# Designing an antibody against a Vibrio TusA family protein

The target is a Vibrio protein of the TusA family of sulfurtransferases.

Target sequence: MAIQTLDLCQERCPMSLLLVKRSFKPLGLDEQLHVQLTDESSIRDILNYLMMQNADVDCSKAGNVTTLTVSKQENL

Starting antibody Fv: VH: QVQLQESGPGLVKPSETLSLTCTVSGGSLNGGLWSWIRQPPGKGLEWIGYIDAGGTTNYNPSLKSRVTISVDTSKKQFSLKLSSVTAADTAVYYCARGNRILDAIVFPIWGQGTMVTVSS VL: QSALTQPASVSGSPGQSITISCTGTSSDGGGIGSVSWYQQHPGKAPKFMIYDDSMRYSGVSNRFSGSKSGNTASLTISGLQAEDEADYYCSSNVGKDIVAFGGGTKLTVL

This is the structural model for those sequences.
């Protein structure tokens, strides 16, 4: 299991979303993307994008940092 | 695309154990909260519980004493056992993939459902 | 007894807007958490529509919108169409990793 980490705690949308898209699109089926965020509107935009891509997404919050754990679903 | 398919007996006798399997295709079990949700005929949805790939479970407190959910990651399957059934357990049983989104669990992917009738 | 209360039924005519409410019941006075909404046609599995109170899932028409104020979440369907006739369920966590569904609302399109 290869894990890529994207620390976006100092970023806001639209840049946050662009960086997530750039990391997610080439993500392999045997990889996970971990995204760290603090900005609530950015979290919402990124969650919407990932759910629209039918990605497997869990999230957790520790303090003011939200961590998204992202995997791609296999297309059969 | 992840797909879920329920299987198991459609008829169970009172006091026996209801046993169902959900087969997952098109993805791994990692990251999911593999869930069972039921719906008695003409009634609403009732969450039963979930299991993650590591074997961690959470169950509806009203059913917890009778519920066991298990996972087999190598077969891409998870199962429900509900003991000591009565007619009140007659329902359509769905398996679903749950995702934790902030402070909630949501269910974007569902199986087709299977009817289980509890009758003598 | 559901921790989330929905009206049993609502109705509207084609082209109208309707709203389905979902109100949390809590003995400690806490607010309702993040809400999701599901549409279910007869004989079919529920379809995931709205999450995080107002976010539309992939493929969901912008005629469906969600909101939350205080302890009540709302699903609004504008431009009502015959295919919107279905049962609608809200869902939220009612404790750590414990899920509840509302009792469901039958929408009739007159």
């Amino acid at each position: 299991m290869a894990i890529q980490t994207l620390d976006l705690c100092q970023e806001r949308c639209p840049m946050s979303l662009l960086l997530v898209k750039r990391s997610f699109k080439p993500l392999g089926l045997d990889e996970q993307l971990h995204v760290q965020l603090t900005d609530e509107s950015s979290i919402r935009d990124i969650l919407n994008y990932l759910m629209m891509q039918n990605a497997d997404v869990d999230c957790s919050k520790a303090g003011n940092v939200t961590t998204l754990t992202v995997s791609k679903q296999e297309n059969l | 695309q992840v797909q879920l398919q329920e299987s198991g007996p459609g008829l169970v006798k009172p006091s026996e154990t209801l046993s169902l399997t959900c087969t997952v295709s098109g993805g791994s079990l990692n990251g999911g909260l593999w869930s069972w949700i039921r719906q008695p005929p003409g009634k609403g949805l009732e969450w039963i519980g979930y299991i993650d790939a590591g074997g961690t479970t959470n169950y509806n407190p009203s059913l917890k004493s009778r519920v066991t959910i298990s996972v087999d990651t190598s077969k891409k399957q998870f199962s429900l056992k509900l003991s000591s059934v009565t007619a009140a357990d007659t329902a359509v049983y769905y398996c679903a993939r749950g995702n934790r989104i902030l402070d909630a669990i949501v269910f974007p992917i569902w199986g087709q459902g299977t009817m289980v009738t509890v009758s003598s | 007894q559901s921790a989330l209360t929905q009206p049993a039924s609502v109705s509207g005519s084609p082209g109208q807007s309707i709203t389905i409410s979902c109100t949390g019941t809590s003995s400690d006075g806490g607010g309702i958490g993040s809400v999701s909404w599901y549409q279910q046609h007869p004989g079919k599995a529920p379809k995931f529509m709205i999450y995080d109170d107002s976010m539309r899932y992939s493929g969901v028409s912008n005629r469906f919108s969600g909101s939350k104020s205080g302890n009540t979440a709302s699903l609004t369907i504008s431009g009502l169409q015959a295919e919107d006739e279905a049962d609608y369920y809200c869902s939220s966590n009612v404790g750590k990793d414990i899920v509840a569904f509302g009792g469901g609302t039958k929408l009739t399109v007159l």

The site combines a helical face carrying R44, L47, M51 and M52 with strands carrying D56, V57, D58, C59, T69 and S71. The loop residue N54 lies between them.

Target residues have no prefix, while H: and L: mark the binder's heavy and light chains, each numbered sequentially. Every round starts from the best design so far, called the template. All structures and outcomes are a model's plausible estimates, not measurements.

## Round 1

The replacement is G to R at position H:31, in CDR-H1, where glycine has no steady target contact. Judged against the template, it confers greatly improved predicted binding.

Arginine forms salt bridges with D56 and D58, packs against T69, and hydrogen bonds to S71 and the T69 backbone. Its long, positive side chain likely suits this acidic patch. The replacement is kept.

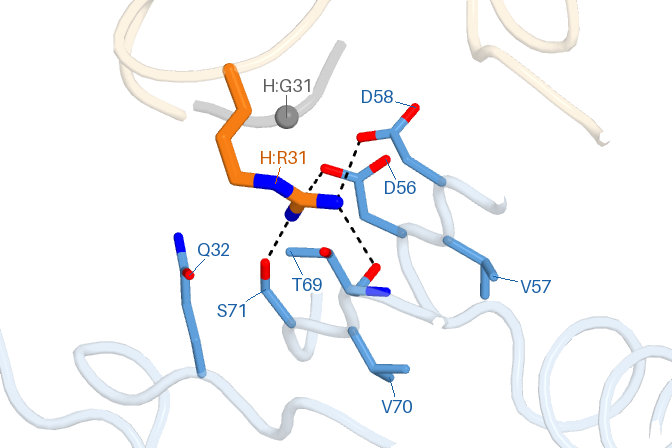
G to R at H:31 near D56, D58, T69 and S71, with the old side chain gray, the new orange and target residues blue. Throughout, dashed lines are the polar contacts of just the one model drawn; the description keeps to bonds found in a majority of the models.

## Round 2

H:R31, which bridges D56 and D58, undergoes the replacement R to H. The direction of predicted binding is sharply downward.

Histidine rests against D56 and hydrogen bonds to S71, but both salt bridges vanish, probably because it is shorter and mostly uncharged. The template stands.

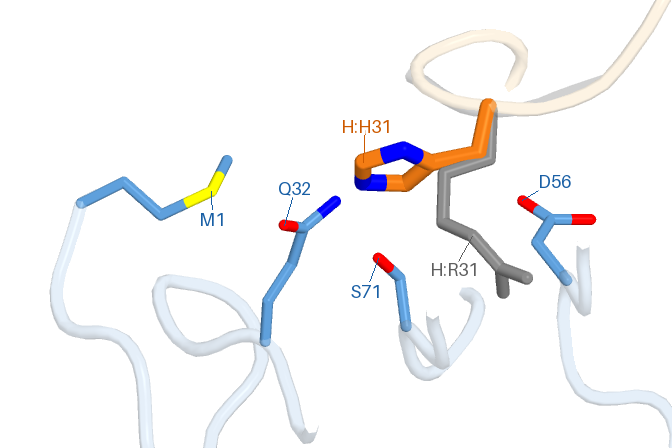
R to H at H:31 near D56 and S71, with the old binder overlaid on the new pose.

## Round 3

This round combines R to W at position H:31, Y to H at framework position L:51, and Y to L at position L:57 in CDR-L2. The arginine pairs with the aspartates, and both tyrosines touch M51. Together, the changes greatly decrease predicted affinity.

No reliable pose emerges, so contacts cannot explain the result, though losing the arginine plausibly contributes. None is kept.

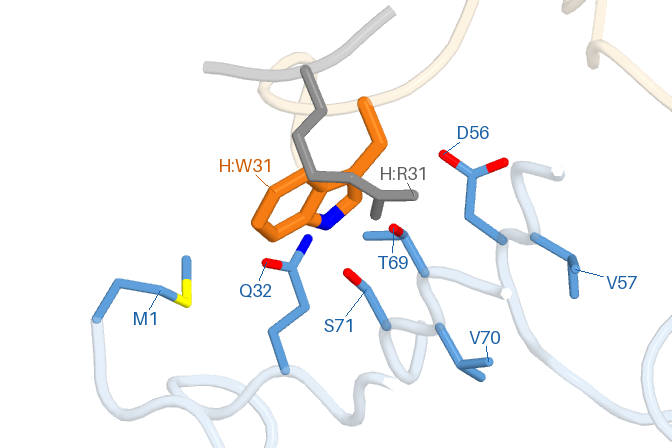
R to W at H:31 near D56, T69 and S71.

## Round 4

R to K at position H:97, in CDR-H3, alters a residue salt-bridged to D56. Once lysine is introduced, the antibody is predicted to bind more tightly.

The salt bridge persists. Lysine may fit the space better, but the unchanged contacts do not explain the gain. H:K97 joins the template.

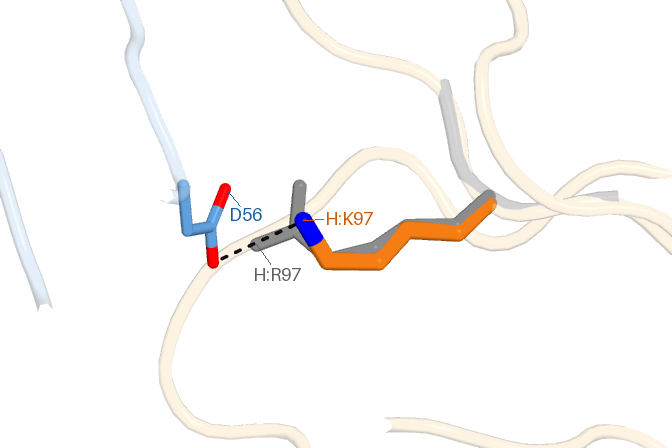
R to K at H:97 beside D56.

## Round 5

R to G at position H:31 removes the side chain touching D56, D58, T69 and S71. With it applied, binding is expected to be greatly reduced.

Glycine only grazes the aspartates, which supports the inference that charge and reach matter here. The template keeps arginine.

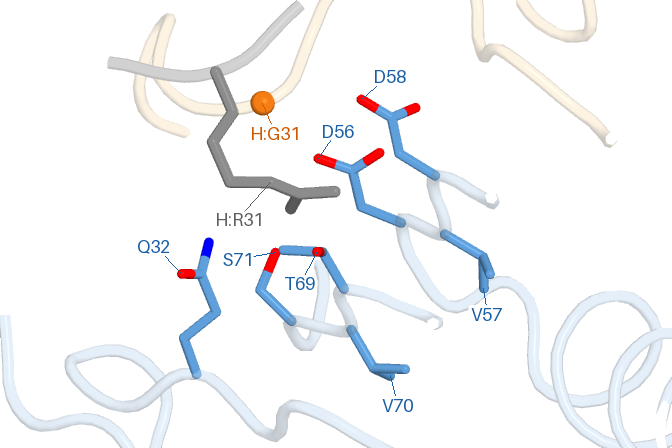
R to G at H:31 near D56, D58, T69 and S71.

## Round 6

G to A at position L:33 changes a CDR-L1 residue with no steady target contact. With alanine in place, the binder roughly matches the template in predicted binding.

Alanine makes no lasting contact either, so its methyl group probably has little to act on. It is not adopted.

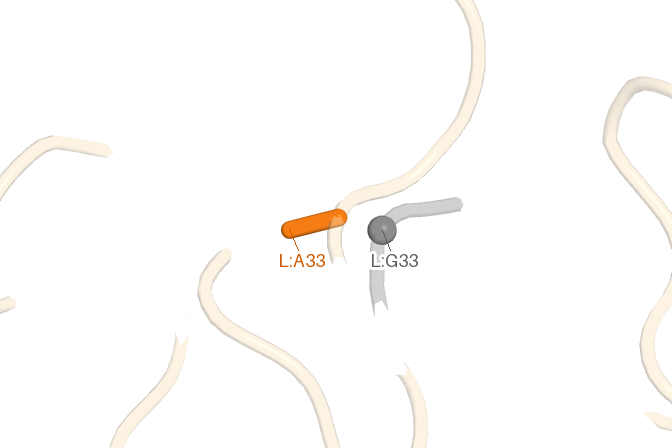
G to A at L:33, with no target residue close enough to draw.

## Round 7

R to K at position H:100 changes a CDR-H3 residue whose backbone hydrogen bonds to D58 and C59. Judged against the template, this confers essentially no change in predicted binding.

Both bonds survive, presumably because they use the binder's main chain. The template retains arginine.

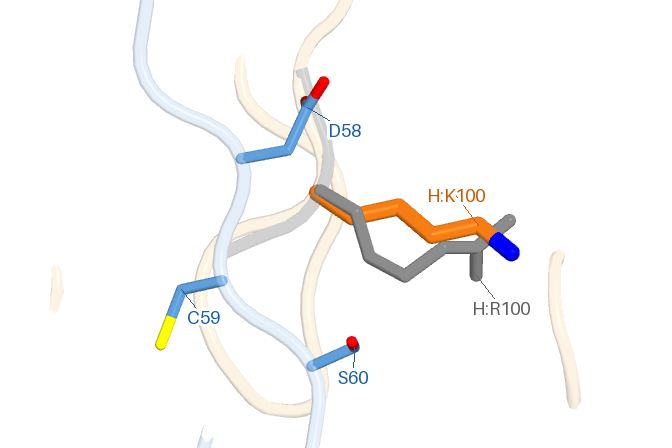
R to K at H:100 near D58, C59 and S60.

## Round 8

S to Y at position L:54, in CDR-L2, replaces a serine hydrogen bonded to R44. Predicted binding moves in neither direction to any real extent.

Tyrosine only brushes R44, while H:I101 gains contact with V57. The serine's bond may be minor, or its loss may be offset. The template is unchanged.

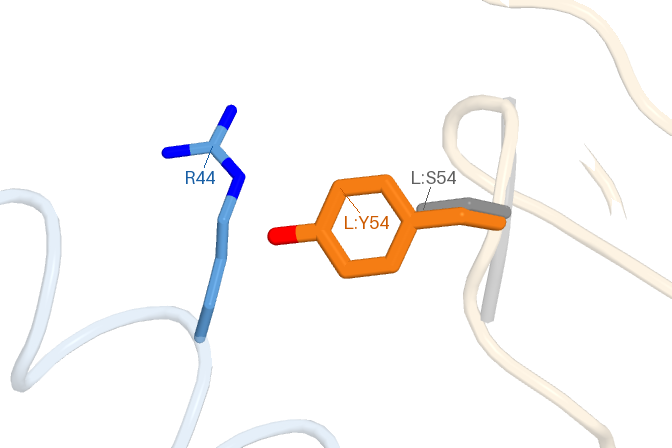
S to Y at L:54 near R44.

## Round 9

The replacements are N to Y at position H:99, R to K at H:100, and D to N at L:52. In CDR-H3, H:N99 hydrogen bonds to D56, D58 and the V57 backbone, and the H:R100 backbone bonds to D58 and C59. In CDR-L2, L:D52 forms a salt bridge with R44. The changes greatly decrease computed affinity.

The pose shifts: H:Y99 lies against M51, H:K100 scarcely reaches V57, L:N52 has no steady contact, and H:R31 loses its bridge to D58. Since H:K100 alone is neutral, the bulky tyrosine or the lost negative charge is the likelier cause. All are discarded.

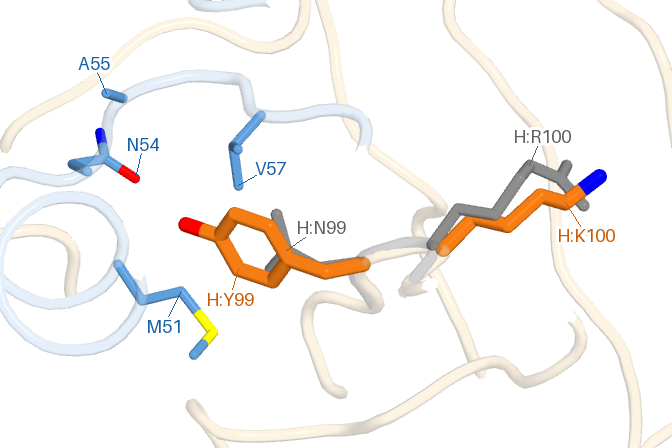
N to Y at H:99 and R to K at H:100 near M51 and V57, with the old binder overlaid on the new pose.

## Round 10

N to K at position H:99 accompanies Y to R at L:57 and S to L at L:58, both in CDR-L2. The asparagine bonds to the acidic strand, the tyrosine touches M51, and the serine touches M52 and bonds to N54. Once these are introduced, the antibody is modelled as a much weaker binder.

H:K99 bridges to D56 and keeps the V57 bond but loses D58. L:R57 leaves M51, and L:L58 rests on N54. Any of these changes could contribute, and the template stands.

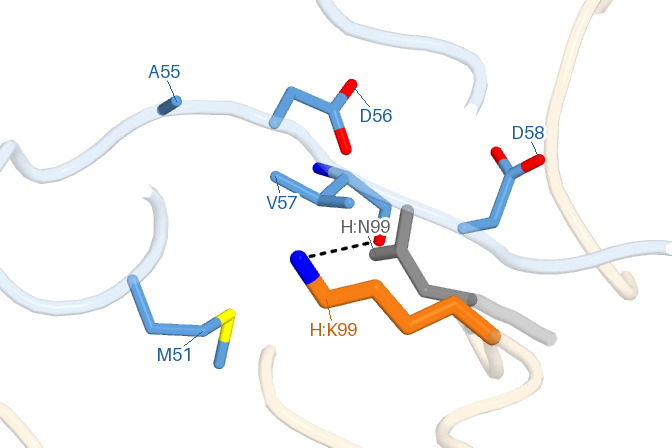
N to K at H:99 near D56, V57 and D58.

## Round 11

Y to F at position L:57 removes the hydroxyl from a ring lying against M51. With it applied, predicted binding is greatly reduced.

Phenylalanine still touches M51, but L:S58 loses its bond to N54 and H:Q1 its contact with target residue L76. The effect may be indirect, and these contacts do not fully explain its size. Tyrosine stays.

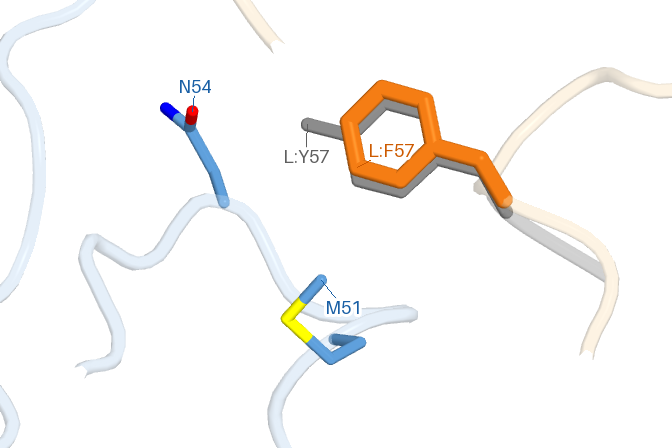
Y to F at L:57 near M51 and N54.

## Round 12

This round combines L to I at position H:29 in CDR-H1, Y to M at L:57, and S to R at L:58. The leucine has no steady contact, the tyrosine touches M51, and the serine meets M52 and N54. With these in place, the binder is predicted to outperform the template.

H:I29 stays off the target, L:M57 packs against M51, and L:R58 lies along M52 and N54. Elsewhere, H:R31 gains a bond to the D56 backbone, while H:L102 loses C59. Flexible side chains may fit the helix end well, but no single replacement can be credited. All three are carried forward.

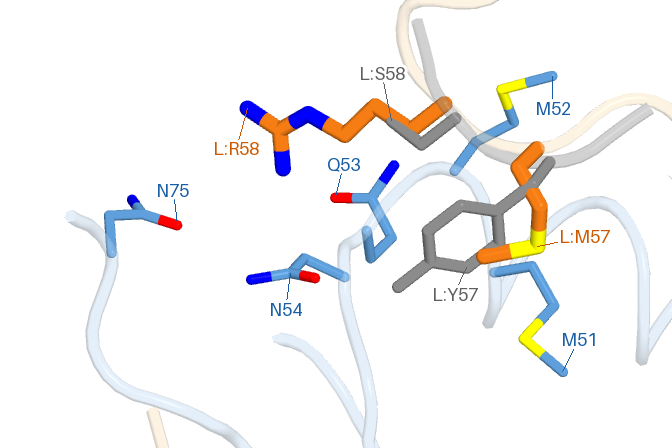
S to R at L:58 and Y to M at L:57 near M51, M52 and N54.

## Round 13

R to N at position L:56 changes a CDR-L2 residue that only skims N48 and M52. Judged against the template, it confers about the same predicted binding.

Asparagine merely grazes M52, suggesting a peripheral position. It is not kept.

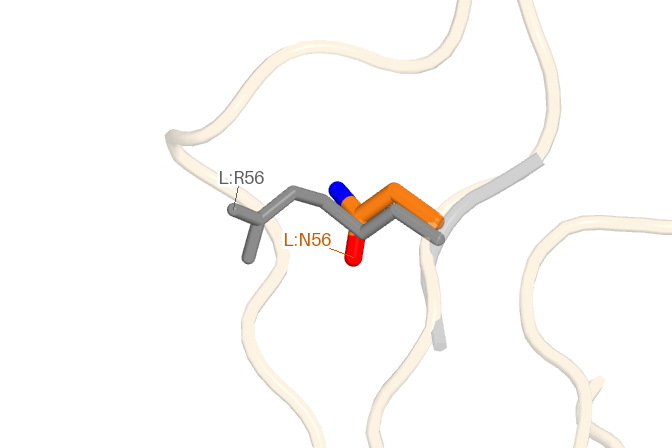
R to N at L:56, with no target residue near enough to show.

## Round 14

The replacements are R to G at position H:31, N to S at H:99, and R to K at H:100. All three old residues engage the strand from D56 to C59. The direction of predicted binding is steeply downward.

The pose is too uncertain to read contacts from, although round 5 suggests that losing H:R31 could suffice. The template stands.

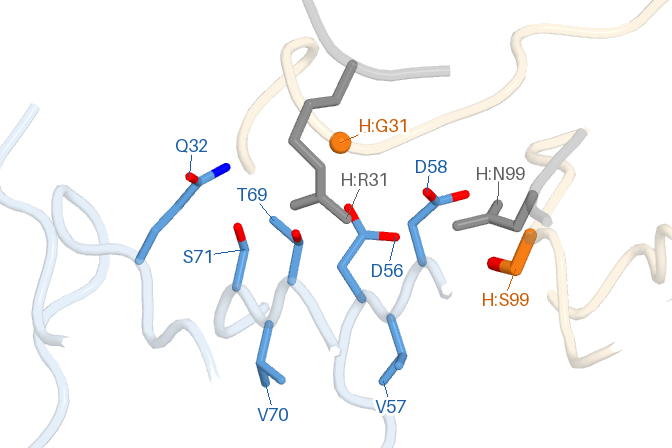
R to G at H:31 and N to S at H:99 near D56, V57 and D58.

## Round 15

N to Q at position H:99 lengthens the amide side chain that bonds to D56, D58 and the V57 backbone. The change greatly decreases predicted affinity.

Glutamine keeps only the V57 bond, and H:R31 loses its bridge to D58. One extra methylene probably disrupts a closely spaced polar network. Asparagine stays.

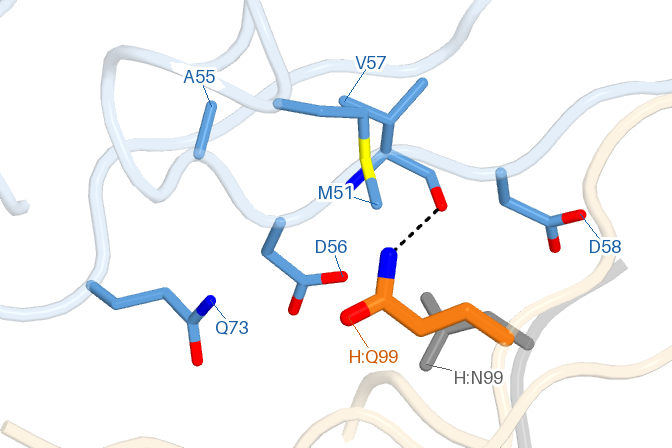
N to Q at H:99 near D56, V57 and D58.

## Round 16

R to G at position H:31, K to R at H:97, and R to S at L:58 restore starting residues. Beforehand, H:R31 bridges both aspartates, H:K97 bridges D56, and L:R58 touches M52 and N54. Once these are introduced, the antibody is predicted to bind far more weakly.

H:G31 hardly reaches D58, and L:S58 touches only M52. H:R97 bridges both aspartates, yet apparently cannot compensate. None is kept.

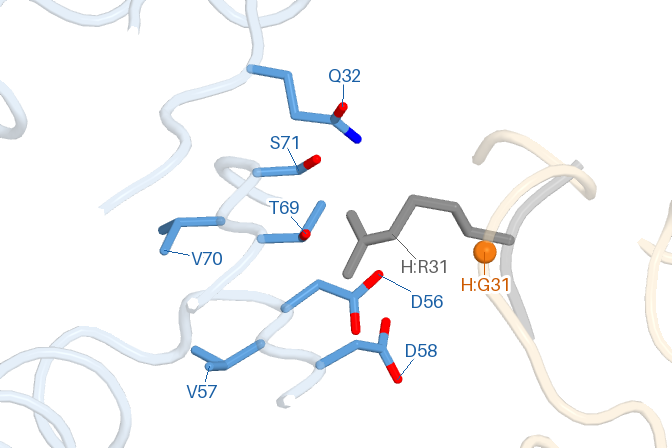
R to G at H:31 near D56, D58, T69 and S71.

## What the target wants from a binder

The best design comes from round 12 and carries H:I29, H:R31, H:K97, L:M57 and L:R58. Its predicted binding is far better than the start's, and its interface is modelled with confidence.

Final sequence: VH: QVQLQESGPGLVKPSETLSLTCTVSGGSINRGLWSWIRQPPGKGLEWIGYIDAGGTTNYNPSLKSRVTISVDTSKKQFSLKLSSVTAADTAVYYCAKGNRILDAIVFPIWGQGTMVTVSS VL: QSALTQPASVSGSPGQSITISCTGTSSDGGGIGSVSWYQQHPGKAPKFMIYDDSMRMRGVSNRFSGSKSGNTASLTISGLQAEDEADYYCSSNVGKDIVAFGGGTKLTVL

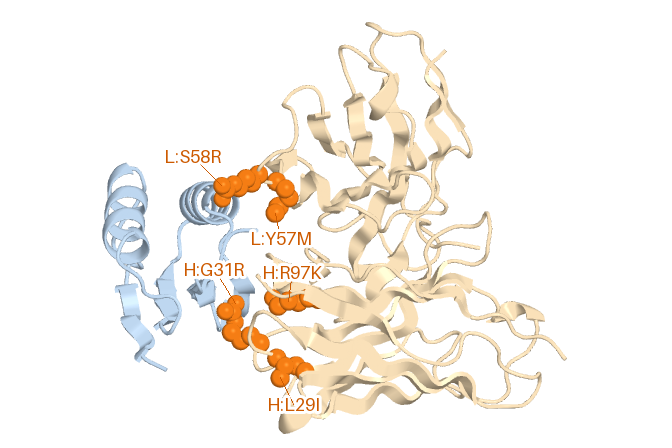
The final complex, with the target pale blue, the binder pale orange and side chains differing from the start as orange spheres.

At the acidic strand, the predictions favor arginine at H:31, lysine at H:97 and the short amide of asparagine at H:99. H:100 bonds through its backbone and accepts arginine or lysine.

At the helix, the favored design sets nonpolar surfaces from H:I101, H:L102, L:Y51 and L:M57 against the L47 and M51 patch. It also pairs L:D52 with R44 and lays L:R58 along M52 and N54, though these contributions are not isolated.

The predictions argue against removing the long positive side chain at H:31, lengthening H:99, or placing phenylalanine at L:57 beside L:S58. Even a conservative replacement can be costly when it disturbs a neighbor's contacts.